Designing a nanobody against a Nocardioides MoaD/ThiS family protein

How does a binder grip a surface where acidic side chains crowd around a modest nonpolar patch? Nonpolar groups gain from being covered, but carboxylates pay to give up their water unless they find a new partner. This is the problem posed by our site on a MoaD/ThiS family protein from Nocardioides. All structures here, and all verdicts on binding, come from computation rather than measurement.

The target sequence is: MSPESSPSSQNETQIIVRYWASARAATGVNEDRLSTDGTLSISDVRDRVLALHPDSDNLERVVASCSVLVDDEPLGRRDPSTVLVSPGQSVEFLPPFAGG

The starting nanobody is: QVQLQESGGGLVQPGGSLRLSCAASGRILGIYLASWFRQAPGKEREFVAVAIYSRGSTFYADSVQGRFTVSRDDAKNTVYLQMNSLKPEDTAVYYCAIYAEIAPGILRWYWGQGTQVTVSA

Numbering runs sequentially along each chain, with no antibody scheme. Mutations are always in the nanobody, and each variant is made from, and compared with, the best design so far.

What's the binding verdict on Ser35→Phe + Ile52→Asp? Much weaker binding is predicted, and no reliable pose emerges. In CDR1, the nanobody's Ser35 grazes target Ala51, while Ile52 in CDR2 rests against target Asp47. Phenylalanine may crowd the first spot and aspartate may repel the second, but the pair cannot separate these effects.

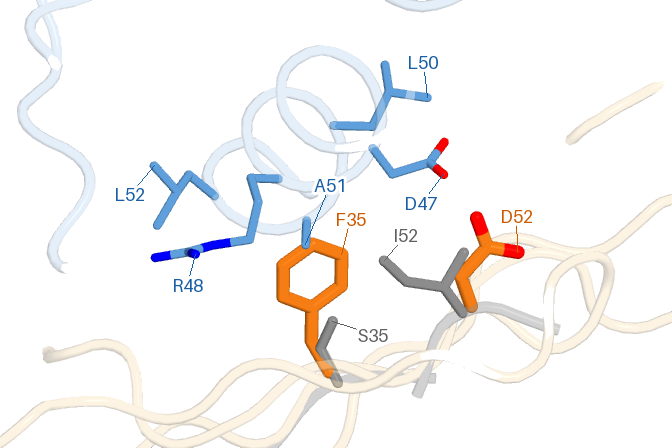
Ser35→Phe + Ile52→Asp laid onto the earlier pose near target Asp47 and Ala51, with old side chains gray, new ones orange and target residues blue. Dashes in these pictures mark polar contacts in a single prediction; some don't hold up in repeat predictions, and the text doesn't count them.

Can you predict the consequence of Ile52→Leu + Tyr99→His for target engagement? Probably far weaker engagement, with no dependable placement. Leucine moves the branch point of the side chain facing target Asp47, and histidine shortens the CDR3 ring lying against target Glu60. Either could spoil the fit.

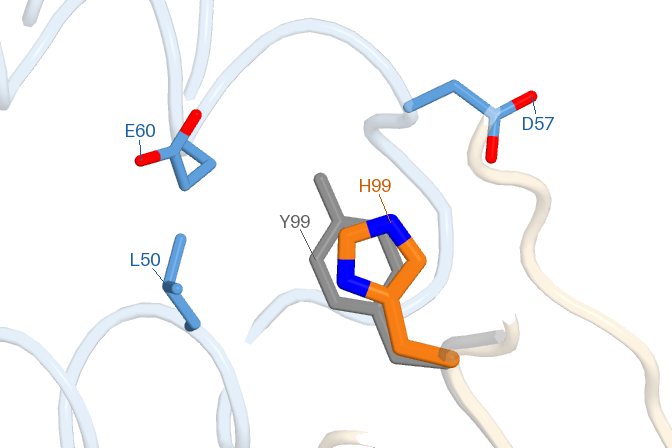
Tyr99→His overlaid on the earlier pose, with target Leu50, Asp57 and Glu60.

How should Tyr32→Lys rank against the best design so far? Far above it in predicted binding. This CDR1 tyrosine has no steady target contact, whereas lysine forms a salt bridge with target Glu60. The nanobody's Tyr99 also gains a hydrogen bond to that glutamate. Giving one carboxylate two partners plausibly explains the gain, and Lys32 is carried forward.

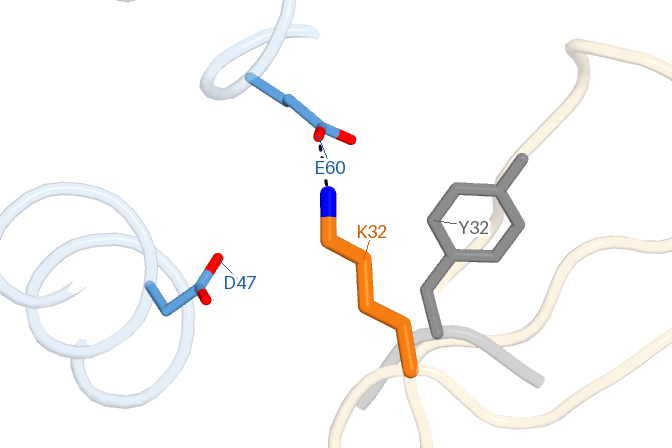
Tyr32→Lys with target Asp47 and Glu60.

What's Tyr99→Arg likely to do to binding? Likely nothing. Arginine trades the tyrosine's packing and hydrogen bond at target Glu60 for salt bridges to target Asp57 and Glu60. The exchange seems to be an even one, so Tyr99 stays.

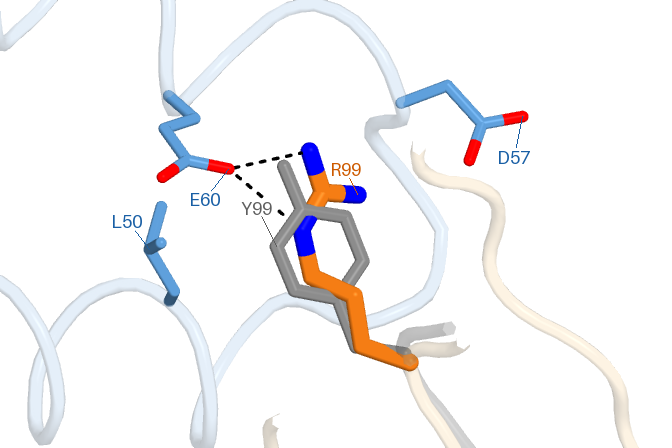
Tyr99→Arg with target Leu50, Asp57 and Glu60.

What's the verdict on Val50→Leu + Trp109→Phe? Predicted binding falls sharply, and the pose becomes uncertain. The nanobody's Val50 in CDR2 touches target Ala51. Its Trp109 in CDR3 covers target Ala51 and Pro54 and makes a backbone hydrogen bond to target Asp57. Leucine may need too much room, or phenylalanine may cover too little.

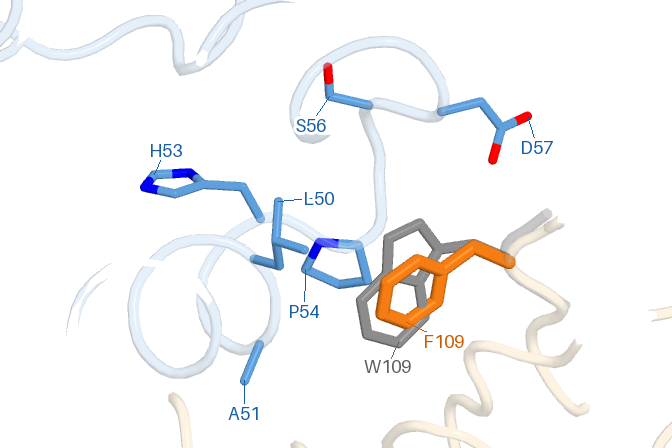
Trp109→Phe set onto the earlier pose, with target Ala51, Pro54 and Asp57.

What follows for target engagement from Ser35→Phe alone? Probably much weaker engagement, without a credible pose. Serine only brushes target Ala51, but slight contact need not mean spare room. The ring presumably does not fit, and this mutation could by itself account for the first variant's result.

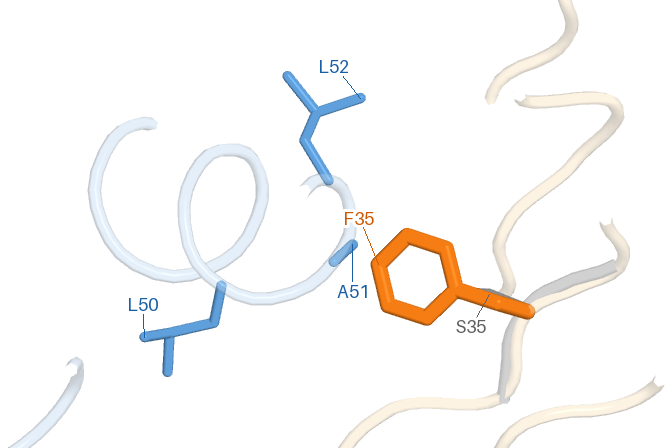
Ser35→Phe superimposed on the earlier pose, with target Leu50, Ala51 and Leu52.

Where should Phe59→Ile + Tyr99→His rank? Far below the best design so far in predicted binding, with no trustworthy pose. The pair removes a CDR2 ring from target Leu40 and Arg48, along with the tyrosine hydroxyl available to target Glu60. His99 now features in two steep losses, though never alone.

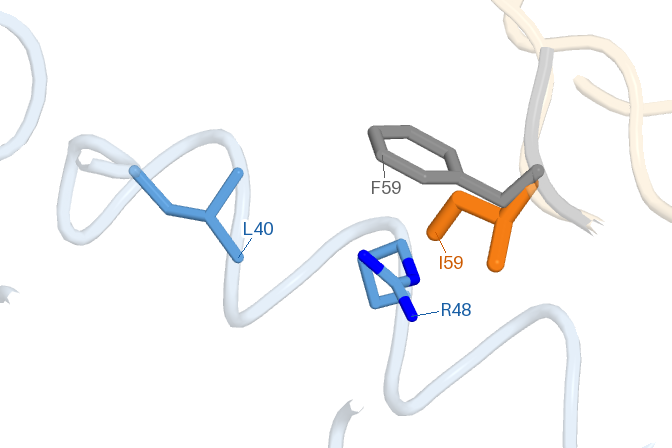
Phe59→Ile laid onto the earlier pose, with target Leu40 and Arg48.

What's Ser35→Thr likely to do? Likely nothing to binding. Threonine skims target Ala51 as serine does, although the nanobody's Leu33 loses its contact with that alanine. An extra methyl group appears tolerable, but Ser35 remains.

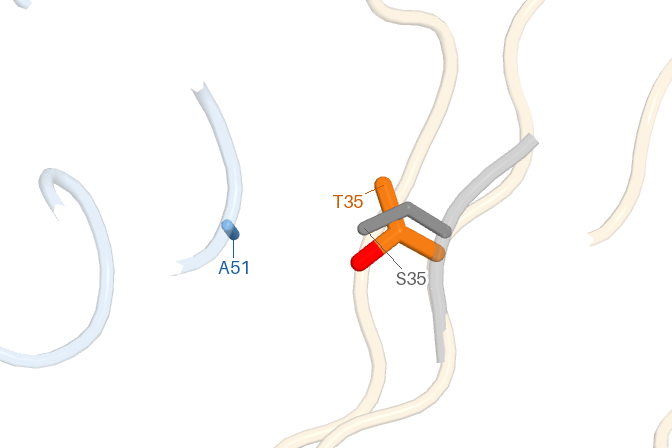
Ser35→Thr with target Ala51.

What's the binding verdict on Leu33→Trp + Arg55→Thr? Much weaker binding is expected, and the complex cannot be placed with confidence. Leu33 in CDR1 nestles against target Leu50 and Ala51, where tryptophan may be too bulky. Threonine also gives up the salt bridges from Arg55 in CDR2 to target Asp44 and Asp47. The two costs cannot be told apart here.

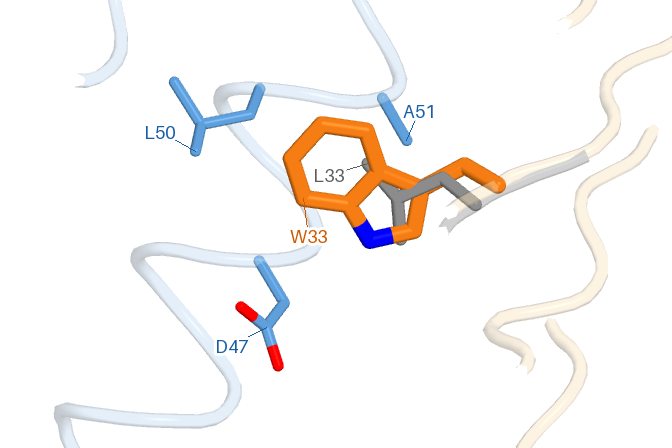
Leu33→Trp with target Asp47, Leu50 and Ala51.

Can you predict how Ser35→Gly affects engagement? Probably no change. The faint contact with target Ala51 disappears, the nanobody's Phe59 shifts from target Leu40 to Leu52, and its Arg108 comes near the like charge of target Arg61. Smallness seems to matter more than a hydroxyl at position 35, and serine is kept.

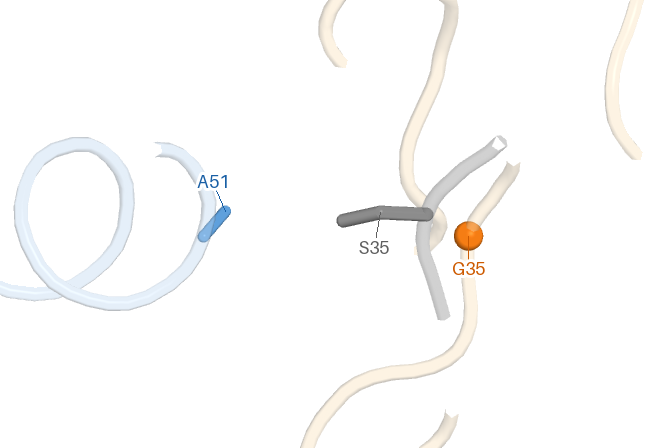
Ser35→Gly with target Ala51.

How should Ala97→Ile + Trp109→Arg rank? Far below the best design so far, by prediction, with no settled pose. Both original CDR3 residues touch target Pro54. Isoleucine adds bulk there, and arginine puts a charge in place of a broad aromatic face. Either might disturb the covering of this nonpolar patch.

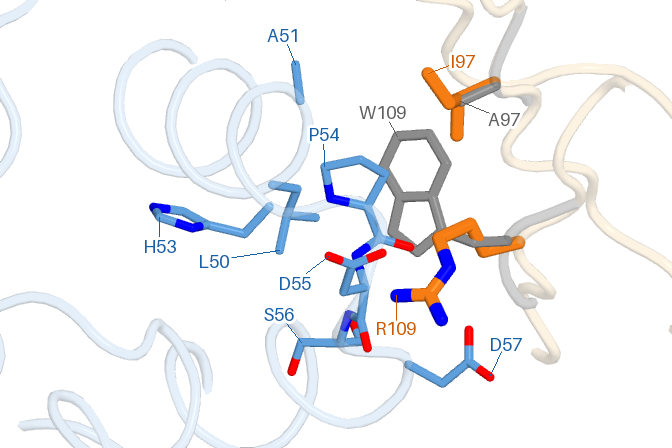
Ala97→Ile + Trp109→Arg overlaid on the earlier pose, with target Ala51, Pro54 and Asp57.

What's Leu33→Ile + Ser54→Thr likely to do to binding? Likely enhance it. Isoleucine keeps leucine's contacts with target Leu50 and Ala51, while threonine in CDR2 loses serine's light touch on target Asp47. The nanobody's Arg55 and Phe59 stop packing against target Asp44 and Leu40, respectively. These contacts do not explain the gain. Both mutations are carried forward.

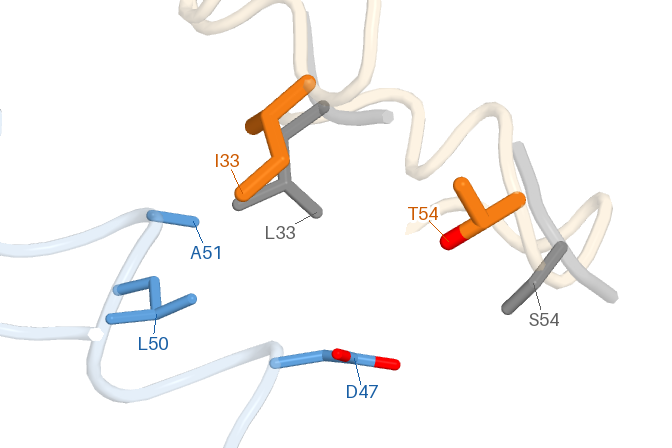
Leu33→Ile + Ser54→Thr with target Asp47, Leu50 and Ala51.

What's the verdict on Ile33→Leu + Arg108→Lys? No real change in predicted binding. Leucine again meets target Leu50 and Ala51, and lysine lies against target Asp57 just as the CDR3 arginine does. Both swaps preserve the chemistry, though opposing effects could cancel. Ile33 and Arg108 stay.

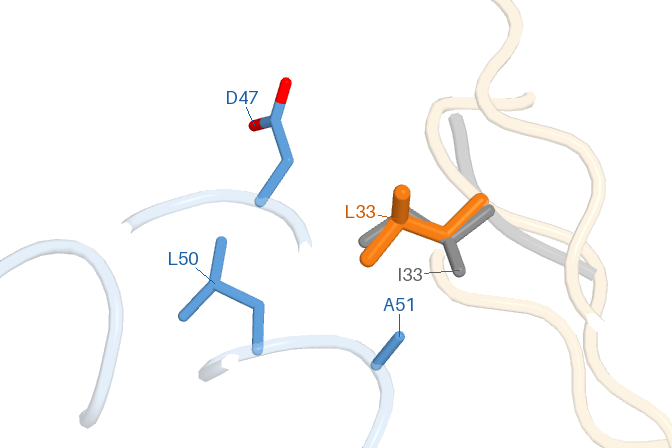
Ile33→Leu with target Asp47, Leu50 and Ala51.

What consequence does Val50→Ile have for engagement? Probably a drastic weakening, with the pose left in doubt. Valine already touches target Ala51, and isoleucine adds just one carbon. So large a response suggests a very tight space, which also fits the earlier result with leucine here.

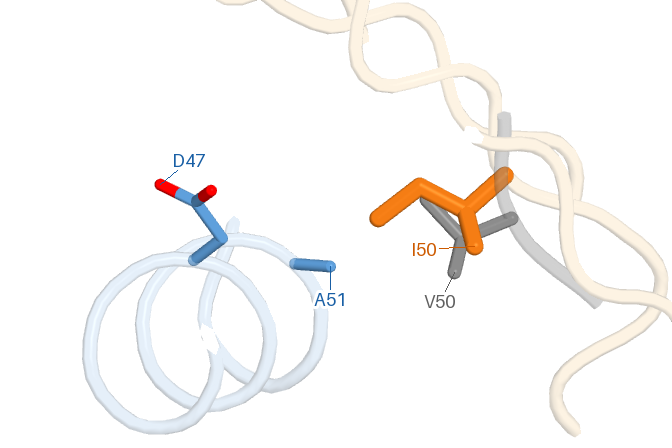
Val50→Ile with target Asp47 and Ala51.

Where should Ile33→Val + Ser35→Phe rank? Far below the best design so far in modelled binding, again lacking a reliable pose. Valine shortens the side chain facing target Leu50 and Ala51. Since Phe35 is enough to cause such a drop, however, we learn little about Val33.

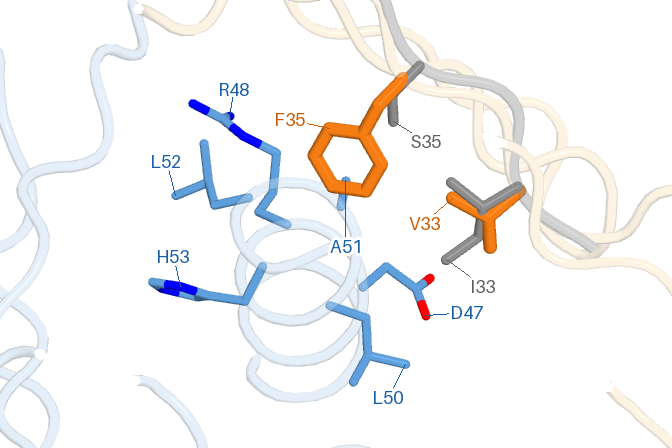
Ile33→Val + Ser35→Phe set onto the earlier pose, with target Leu50, Ala51 and Leu52.

What's Ile52→Val + Leu107→Phe likely to do to binding? Likely diminish it. Valine still rests on target Asp47, phenylalanine in CDR3 grazes target Asp57 and Glu60 as leucine does, and the nanobody's Lys32 gains packing against that glutamate. The contacts offer no clear explanation, and neither mutation is kept.

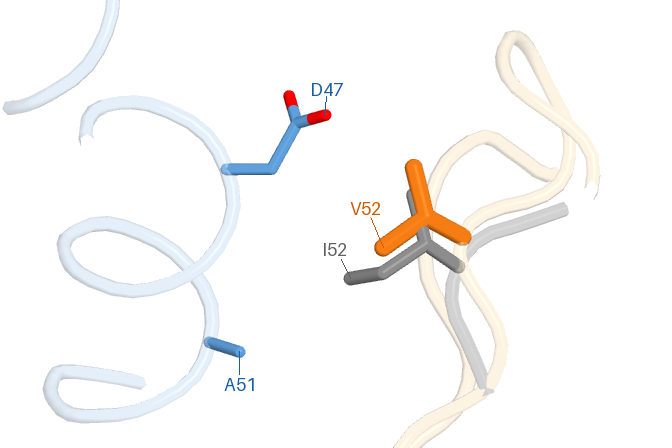
Ile52→Val with target Asp47 and Ala51.

What's the binding verdict on Ile33→Val + Ala97→Glu? A steep predicted loss, with no convincing pose. The nanobody's Ala97 lightly touches target Pro54, so glutamate would bring bulk and negative charge to a nonpolar spot flanked by acids. That is a plausible cause, but reduced packing by Val33 against target Leu50 and Ala51 could contribute.

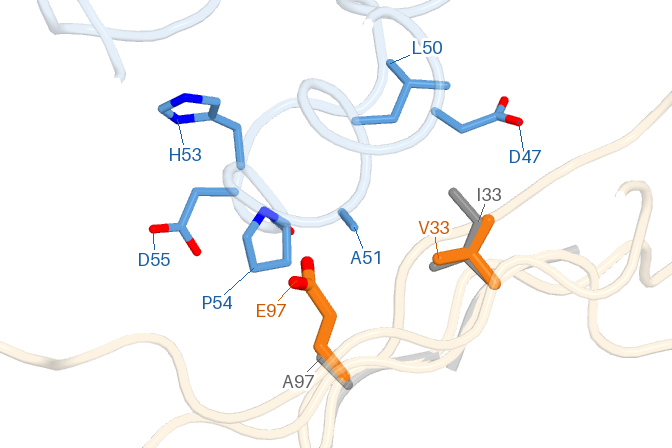
Ile33→Val + Ala97→Glu superimposed on the earlier pose, with target Leu50, Ala51, Pro54 and Asp55.

Can you predict the consequence of Val50→Ala? Probably stronger engagement. Alanine makes only slight contact with target Ala51, but the nanobody's Ser35 now hydrogen bonds to that residue's backbone, and its Phe59 gains packing against the same residue. Removing bulk apparently lets the neighbors settle in, consistent with the losses seen with larger side chains. Ala50 is carried forward.

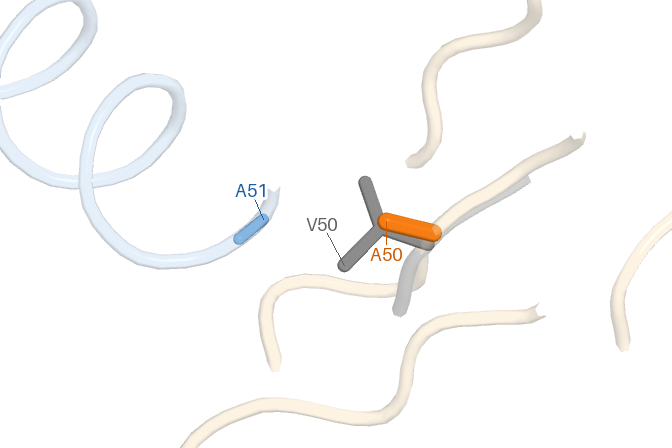
Val50→Ala with target Ala51.

How should Arg55→Glu rank? Level with the best design so far in predicted binding. Arginine packs against target Ser43 and Asp47 and forms salt bridges to target Asp44 and Asp47. Glutamate loses all this and sits near the like charge of target Asp44. The contacts do not explain such indifference, though water may screen these charges. Arg55 is retained.

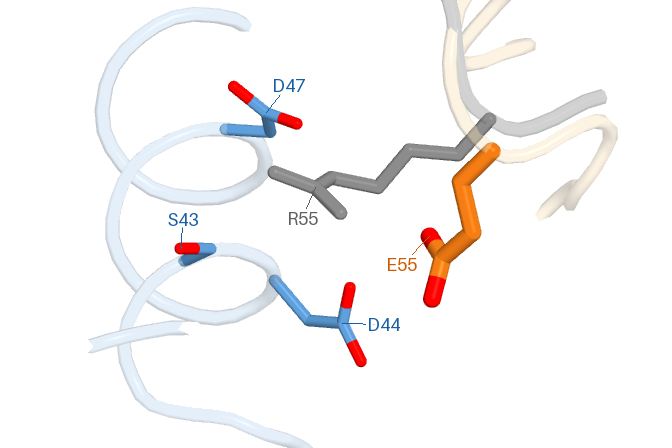
Arg55→Glu with target Ser43, Asp44 and Asp47.

The best design overall carries Tyr32→Lys + Leu33→Ile + Val50→Ala + Ser54→Thr. It is predicted to bind far better than the starting nanobody, with a confidently modelled interface.

Its sequence is: QVQLQESGGGLVQPGGSLRLSCAASGRILGIKIASWFRQAPGKEREFVAAAIYTRGSTFYADSVQGRFTVSRDDAKNTVYLQMNSLKPEDTAVYYCAIYAEIAPGILRWYWGQGTQVTVSA

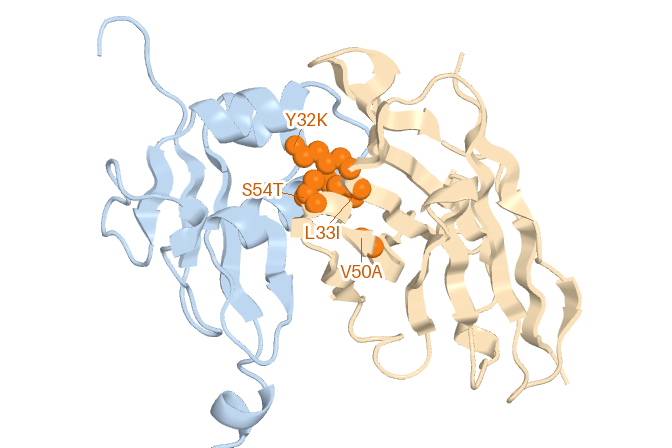
The whole final complex, with the target pale blue, the nanobody pale orange and side chains that differ from the start as orange spheres.

What, then, does this target want? The predictions favor a close, uncrowded fit around target Ala51. On the nanobody, that means alanine at position 50, a small residue such as serine at 35, and isoleucine or leucine at 33. In the final model, the nanobody's Phe37, Phe47, Phe59, Trp109 and Trp111 spread aromatic surface over target Arg48, Ala51, Leu52 and Pro54, with its Ala97 also against the proline and its Ile52 against target Asp47. These are sensible to keep, although none was changed alone.

Among the acids, the predictions most clearly favor partnering target Glu60, using lysine at nanobody position 32 and tyrosine or arginine at 99. Salt bridges are not equally valuable, since those from nanobody Arg55 appear dispensable. Above all, the predictions argue against a ring at position 35 or anything larger than valine at 50. More tentatively, from paired mutations, they discourage enlarging Ala97, replacing Trp109 or putting histidine at 99.